Engineer: A lone proline sits in a loop between strands of the site on this target, the ferredoxin subunit of nitrite reductase and ring-hydroxylating dioxygenase from Pseudonocardiaceae.

The target sequence is: MRRGSVVVRQIGPDEILVETPERRVIAASECPHRKGRMRFGRVDPKRMSITCPLHYSTFDLLTGQQLSGPPCGPLRVSVAEHESPR

The starting nanobody, numbered sequentially along its chain, is: QVQLQESGGGLVQAGGSLRLSCAASGRTSSIYAMGWFRQAPGKEREFVAAIRWSSGSTKYVDSVKGRFTISRDNSKNTVYLEMNSLKPEDTAVYYCGAQRLRSKYLEYAEAYEYWGQGTQVTVSS

Structure prediction before any mutation:
């Protein structure tokens, strides 16, 4: 799903790539709450968050920590260091 | 800000050997893995082999196991693909890729952020 300059695509069976203008993040494709499909999650690129479409658990893409919604464990994430123009 | 440069391609008869090189430059300290993919005319780019930078662990597509060997030289930030017992079906443009993000998977092109321009390998019968 794309929202402006946000791209979300699947990597293999259980990872997604989330691309925003500033960051690239690999995350688990299943929500820790009840296995909602994060491939279809809503990304807020300003906050760098992703919301699971099933019960709206929301996670920080940079840390994996849950921000809101039904309690669950964190989302597994891998983040590259931001590359600024120099 | 990683640049990749492939070299070593060429024309070889079936049964022959080639060694491809991929030199990485720029911000190479964060490379997690490097790999080789190939694309024949009219086909999609397919995985060939990859190596994790820190552990040295490798993965190969089944069709090249026993014939191809991937290796690295950390002091030169370079990955090699030694290709032996080459077959006409190995003919393709070979691309080097690099992952900075930690994917569980080495074989999916979507996990590679940086790519070289490719080097042609042609195996004649």
């Amino acid at each position: 799903m794309r929202r402006g300059s946000v791209v979300v695509r699947q990597i293999g069976p259980d990872e997604i790539l989330v691309e925003t203008p500033e960051r690239r993040v690999i995350a688990a494709s299943e929500c820790p709450h009840r296995k909602g499909r994060m491939r279809f999650g809503r990304v807020d690129p300003k906050r760098m968050s992703i919301t699971c479409p099933l019960h709206y658990s929301t996670f920080d893409l940079l840390t994996g920590q849950q921000l809101s919604g039904p309690p669950c464990g964190p989302l597994r994430v891998s983040v590259a260091e931001h590359e600024s123009p120099r | 800000q990683v640049q990749l440069q492939e070299s070593g391609g060429g024309l070889v008869q079936a049964g022959g050997s080639l060694r491809l090189s991929c030199a990485a430059s720029g911000r190479t300290s964060s490379i997690y893995a490097m790999g080789w993919f190939r694309q024949a005319p009219g086909k999609e780019r397919e995985f060939v082999a990859a190596i994790r930078w820190s552990s040295g662990s490798t993965k190969y597509v089944d069709s090249v196991k026993g014939r191809f060997t991937i290796s690295r030289d950390n002091s030169k930030n370079t990955v090699y693909l030694e290709m032996n017992s080459l077959k006409p079906e190995d003919t393709a443009v070979y691309y080097c890729g690099a992952q900075r993000l930690r994917s569980k998977y080495l074989e999916y092109a979507e996990a590679y952020e940086y790519w070289g321009q490719g080097t042609q390998v042609t195996v004649s019968s």

Analyst: Every structure and binding effect here is a computed prediction, and none is an experimental finding. The nanobody starts out meeting the target through CDR3.

Engineer: Does W53I+L101M reduce binding to the target?

Analyst: No, it increases predicted binding, and this mutant becomes the template, the design that replacements build on. In CDR3, L101 rests against target R24, I26, V79 and A80. M101 keeps these and adds V25 and S78, perhaps because its flexible chain fits better along the strands. Binder R27 and R100 gain salt bridges to target E81, while E113 loses its bridge to target R24 and packing at target I11 and P13 thins. Position 53 in CDR2 makes no lasting contact either way, but the credit cannot be divided.

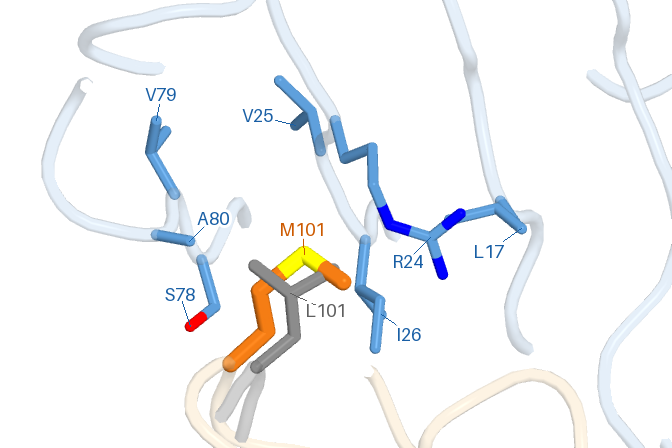
L101M is shown with the old side chain in gray, the new in orange, and target residues including R24, I26 and V79 in blue. Dashes in these pictures mark polar contacts in a single prediction; the description keeps to bonds found in a majority of the models.

Engineer: What's the effect of K104R+A111I on binding?

Analyst: Positive, by prediction, and both CDR3 replacements join the template. R104 keeps the lysine's salt bridge to target D14 and backbone hydrogen bond to E15, and stays near the like charge of target R76. A111 only grazes target I11 and I26, whereas I111 packs against both. Filling that hydrophobic space is a plausible reason, though neither replacement appears alone.

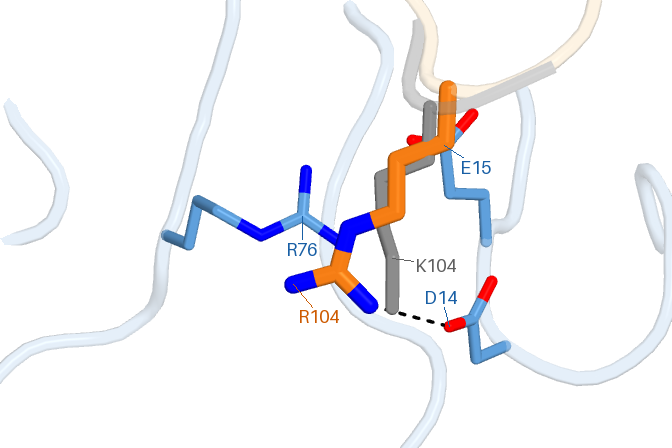
K104R is shown beside target D14, E15 and R76.

Engineer: How does R27L+Y108M affect recognition of the target?

Analyst: Predicted recognition looks essentially the same, so the template stands. In CDR1, position 27 trades its salt bridge with target E81 for a glancing contact with E83. In CDR3, M108 holds target I11 but lets go of G12. Binder I111 gains a backbone hydrogen bond to target R24, which may offset the losses.

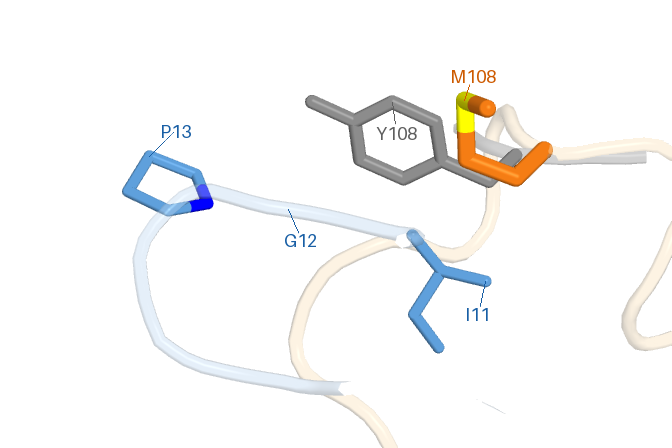
Y108M is shown with target I11, G12 and P13.

Engineer: Before I put Y105F+I111R on the order sheet, does it hurt binding?

Analyst: Yes, predicted binding suffers badly, and the mutant has no reliable docked position. In the template's CDR3, Y105 lies along target I11 through E15 and hydrogen-bonds to D14. Phenylalanine lacks its hydroxyl, and R111 brings a charge to the hydrophobic target pair I11 and I26. Either could be responsible.

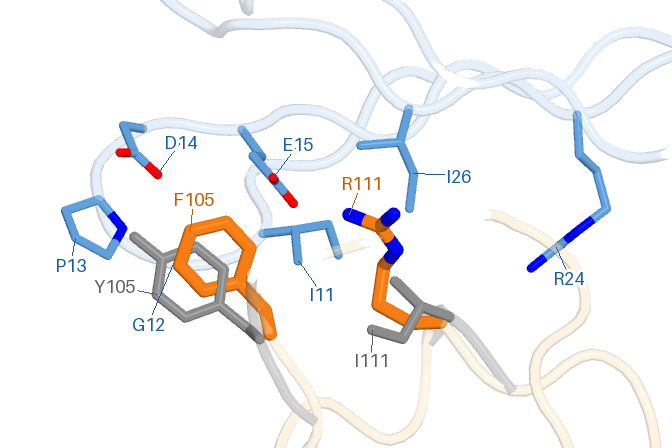
Y105F+I111R is laid onto the template's pose, near target I11, D14 and I26.

Engineer: Does S103N+E113I reduce binding?

Analyst: Yes, it reduces modelled binding, and neither CDR3 replacement is kept. S103 hydrogen-bonds to target E15, while N103 leans on target I26 instead. I113 still touches target R24 but cannot complement its charge as glutamate can. The cost may come from either loss of polar pairing.

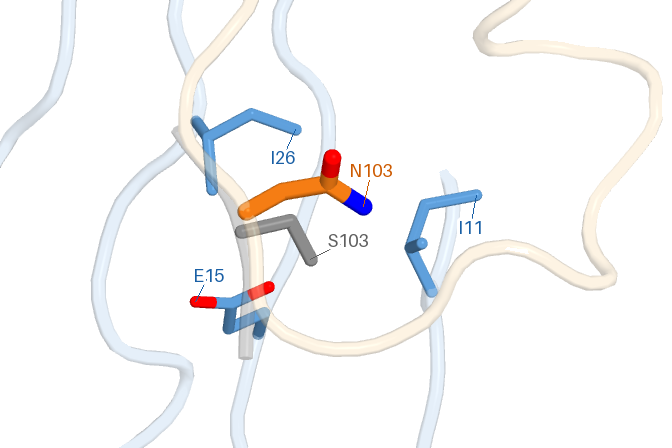
S103N is shown among target I11, E15 and I26.

Engineer: What does Y108F do to binding?

Analyst: Neutral, as computed, so the template keeps tyrosine. Phenylalanine covers target I11 and G12 just as tyrosine does, suggesting that the hydroxyl contributes little here.

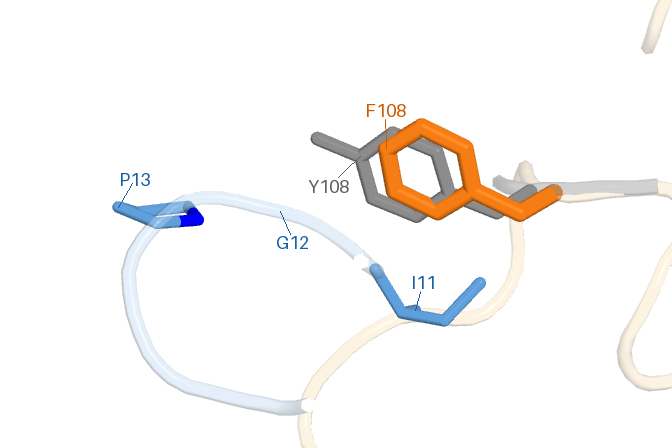
Y108F is shown next to target I11, G12 and P13.

Engineer: Help me understand what R27W+S30L does to recognition.

Analyst: Recognition is predicted to stay much the same, and the template is unchanged. W27 gives up the salt bridge to target E81 and lies against E83 and S84. L30 reaches target E81, where the serine has no persistent contact. CDR1 seems to exchange a charge pair for packing without net benefit.

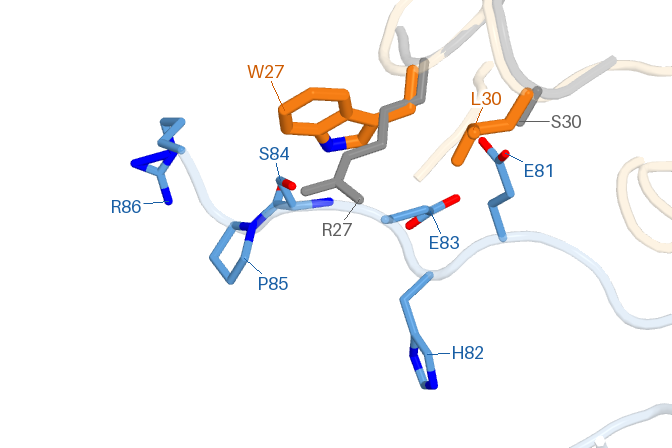
R27W+S30L is shown along target E81 through R86.

Engineer: If I order R100T+E110D, does binding suffer?

Analyst: No, it's essentially neutral in the predictions, and it isn't carried forward. In CDR3, R100 touches target A80, hydrogen-bonds to the E81 backbone and forms a salt bridge with E83, whereas T100 merely brushes target V79 and E81. D110 retains the glutamate's packing on target R9 and backbone hydrogen bond to R24, and adds a salt bridge to R9. Gain and loss may cancel.

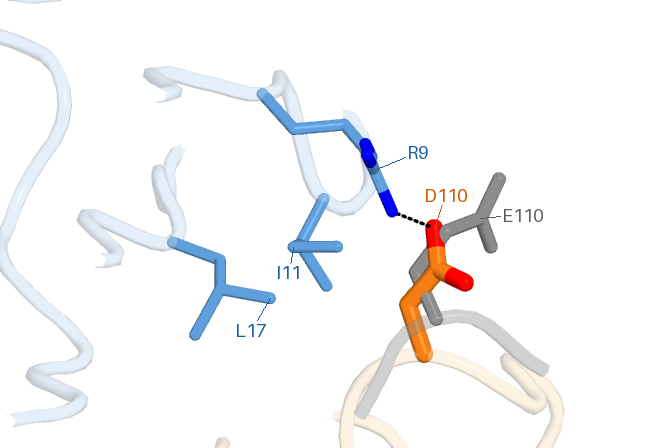
E110D is shown with target R9, I11 and L17.

Engineer: Does E110W+I111L weaken binding?

Analyst: Yes, it sharply weakens predicted binding, leaving no trustworthy complex to inspect. Tryptophan puts a bulky ring where the template has an acid beside target R9. Leucine stays hydrophobic but branches differently from the isoleucine that fits against target I11 and I26. Poor fit at either position is possible.

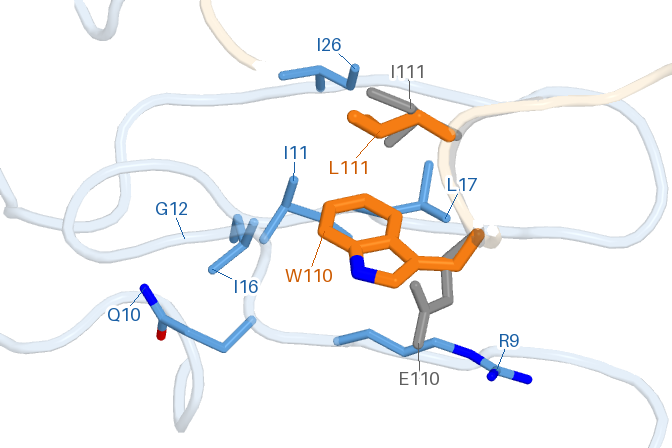
E110W+I111L is overlaid on the template's pose, beside target R9, I11, L17 and I26.

Engineer: What's the effect of I111E+Y114L on binding?

Analyst: Negative, and strongly so in the model, which cannot place this mutant with confidence. A charge at 111 would again face target I11 and I26, where burying it should be costly. However, leucine also cannot make the hydrogen bond from Y114, in CDR3, to target E83, so the cause is uncertain.

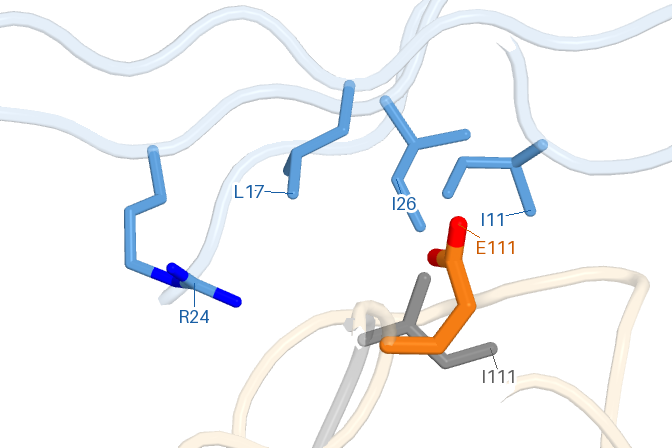
I111E is laid onto the template's pose, with target I11, L17, R24 and I26.

Engineer: How well does the binder recognise the target with S30H+Y105L?

Analyst: Predicted recognition suffers greatly, and no dependable pose emerges. Binder S30 has no stable contact to lose, whereas Y105 spans the target's turn around P13 and bonds to D14. Leucine has neither the ring nor the hydroxyl, which makes it the likelier cause.

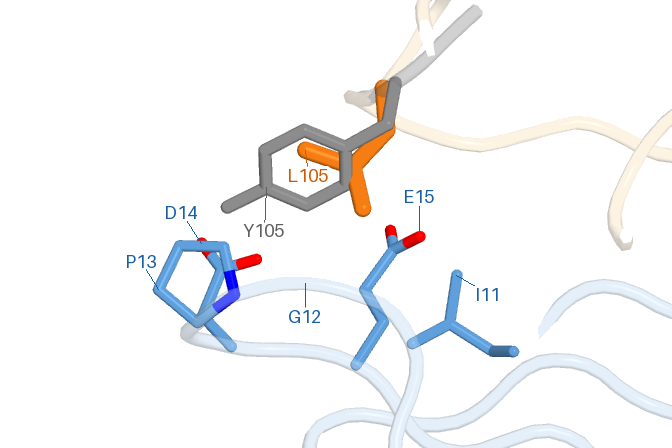
Y105L is shown against target I11 through E15.

Engineer: Before Y108S+Y114E goes on the order sheet, does it hurt binding?

Analyst: Yes, binding is expected to suffer, so the template stays. The small S108 only skims target I11, where tyrosine covers I11 and G12. E114 loses the hydrogen bond to target E83 and brings an acid toward an acidic stretch. A new salt bridge from binder E110 to target R9 apparently fails to compensate.

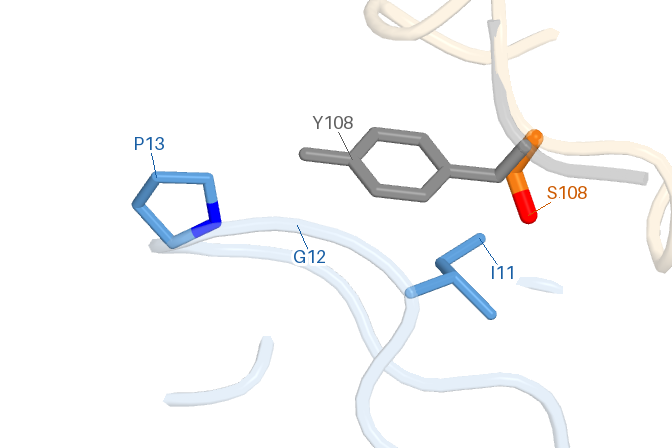
Y108S is shown beside target I11, G12 and P13.

Engineer: Does S30H alone reduce binding?

Analyst: No, predicted binding holds, and the template keeps serine. Neither side chain engages the target consistently. That points to Y105L as the source of the large drop with S30H+Y105L.

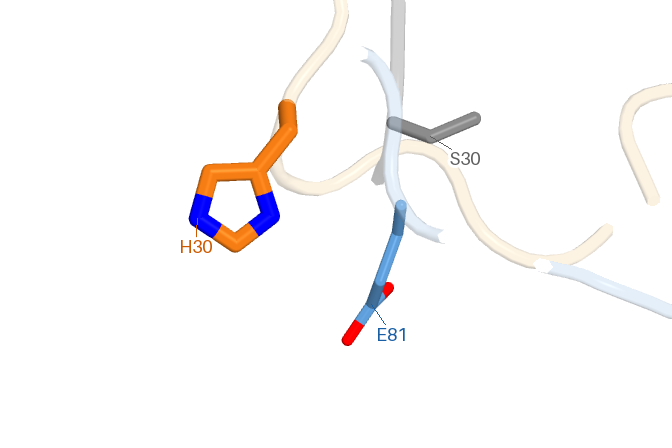
S30H is shown with target E81.

Engineer: How does Y108L+E113Y affect binding?

Analyst: Negatively, by a wide predicted margin, with no credible bound arrangement. In the template, Y108 covers target I11 and G12, and E113 lies against target R24. Since position 108 accepts methionine and phenylalanine, I suspect the large, uncharged ring at 113, but this pair doesn't isolate it.

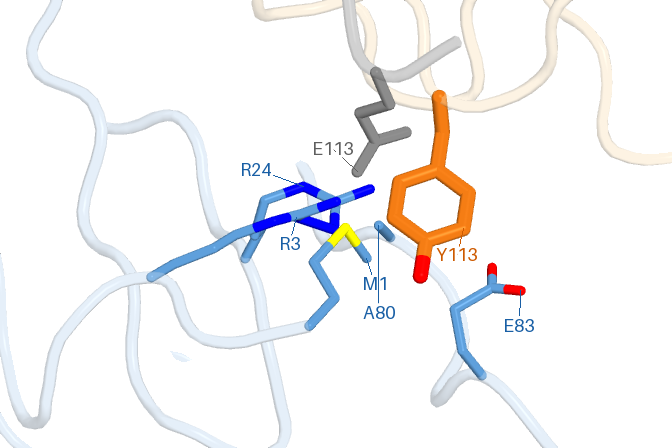
E113Y is shown with target residues including R3, R24 and E83.

Engineer: What happens to recognition with R100Q?

Analyst: Recognition improves in the prediction, and this mutant becomes the template. Glutamine keeps the hydrogen bond to the backbone of target E81 but gives up the contact with A80 and the salt bridge with E83. The gain belongs to this replacement alone, although the contacts don't explain it.

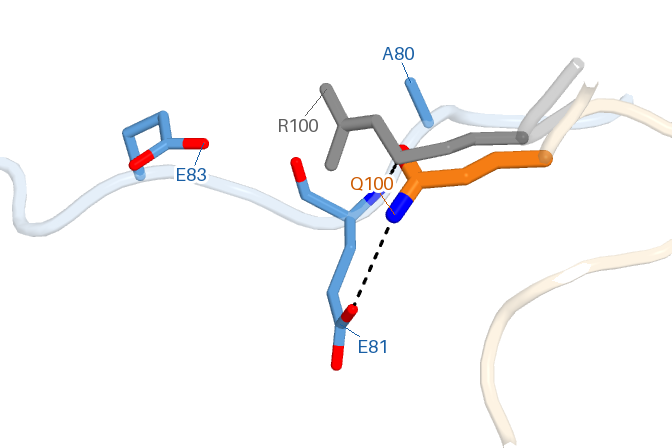
R100Q is shown alongside target A80, E81 and E83.

Engineer: Before I order Y108K+E110Y, does it hurt binding?

Analyst: No, the computed effect is essentially neutral, and the template stands. K108 scarcely reaches target I11 and loses G12. Y110 keeps the contact with target R9 and the backbone bond to R24, and spreads onto target I11 and L17, while binder I111 slips off I11. The packing seems to be redistributed without improving.

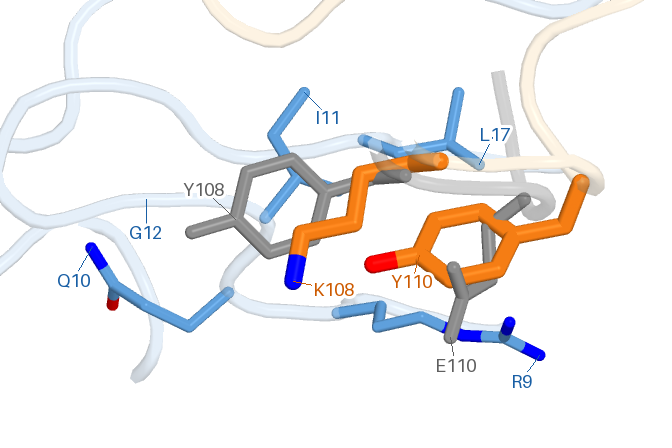
Y108K+E110Y is shown near target R9, I11, G12 and L17.

Engineer: Does Q99V+Y108V reduce binding?

Analyst: No, it increases predicted binding, and both replacements enter the template. Position 99 in CDR3 has no sustained target contact before or after. V108 keeps target I11 and drops G12, and binder R104 no longer sits close to target R76. Less repulsion or a better-shaped loop might help, but neither valine can be credited separately.

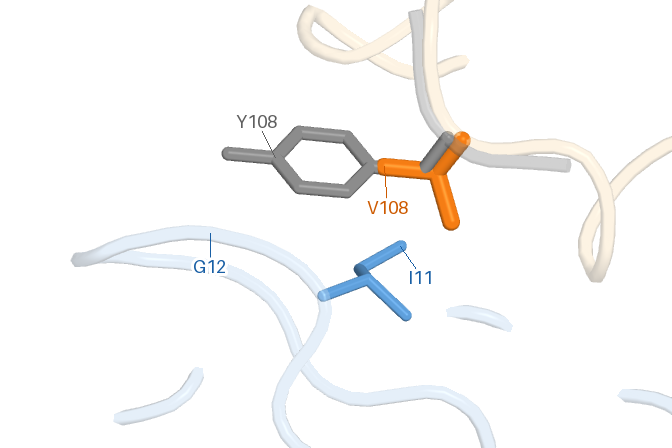
Y108V is shown with target I11 and G12.

Engineer: What's the effect of S30A on binding?

Analyst: Neutral, according to the model, so serine stays. In this template S30 rests against target E81, and alanine does the same, which suggests the contact doesn't need a hydroxyl.

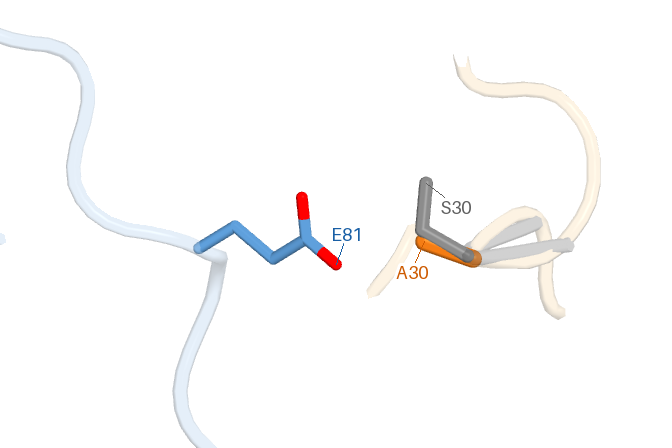
S30A is shown next to target E81.

Engineer: Which design comes out best overall?

Analyst: The one carrying W53I+Q99V+R100Q+L101M+K104R+Y108V+A111I. It is predicted to bind far better than the starting nanobody, with moderate confidence in its modelled interface.

Its sequence is: QVQLQESGGGLVQAGGSLRLSCAASGRTSSIYAMGWFRQAPGKEREFVAAIRISSGSTKYVDSVKGRFTISRDNSKNTVYLEMNSLKPEDTAVYYCGAVQMRSRYLEVAEIYEYWGQGTQVTVSS

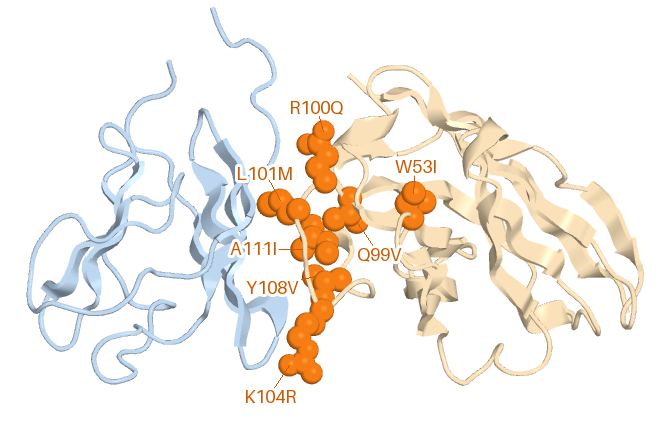
The final complex shows the target in pale blue and the binder in pale orange, with side chains that differ from the start as orange spheres.

Engineer: What does this target want from a binder?

Analyst: The predictions favor a CDR3 with a hydrophobic centre and polar edges. Flexible M101 lies across target L17, R24 to I26 and S78 to A80, and I111 packs against target I11 and I26, though each arrives with a second replacement. Y105 covers the target's proline turn and bonds to D14. Around them, binder S103 bonds to target E15, R104 pairs with target D14, and E113 pairs with target R24. Binder R102 and E110 add backbone bonds to target S78 and R24, and at position 100, facing target E81, neutral glutamine is favored over arginine.

Binder positions 27, 30, 108 and 110 tolerate several kinds of side chain, with valine at 108 in the best design. The predictions argue against giving up Y105 and, less directly because the evidence comes from pairs, against a charge at 111 or replacing S103, E113 or Y114.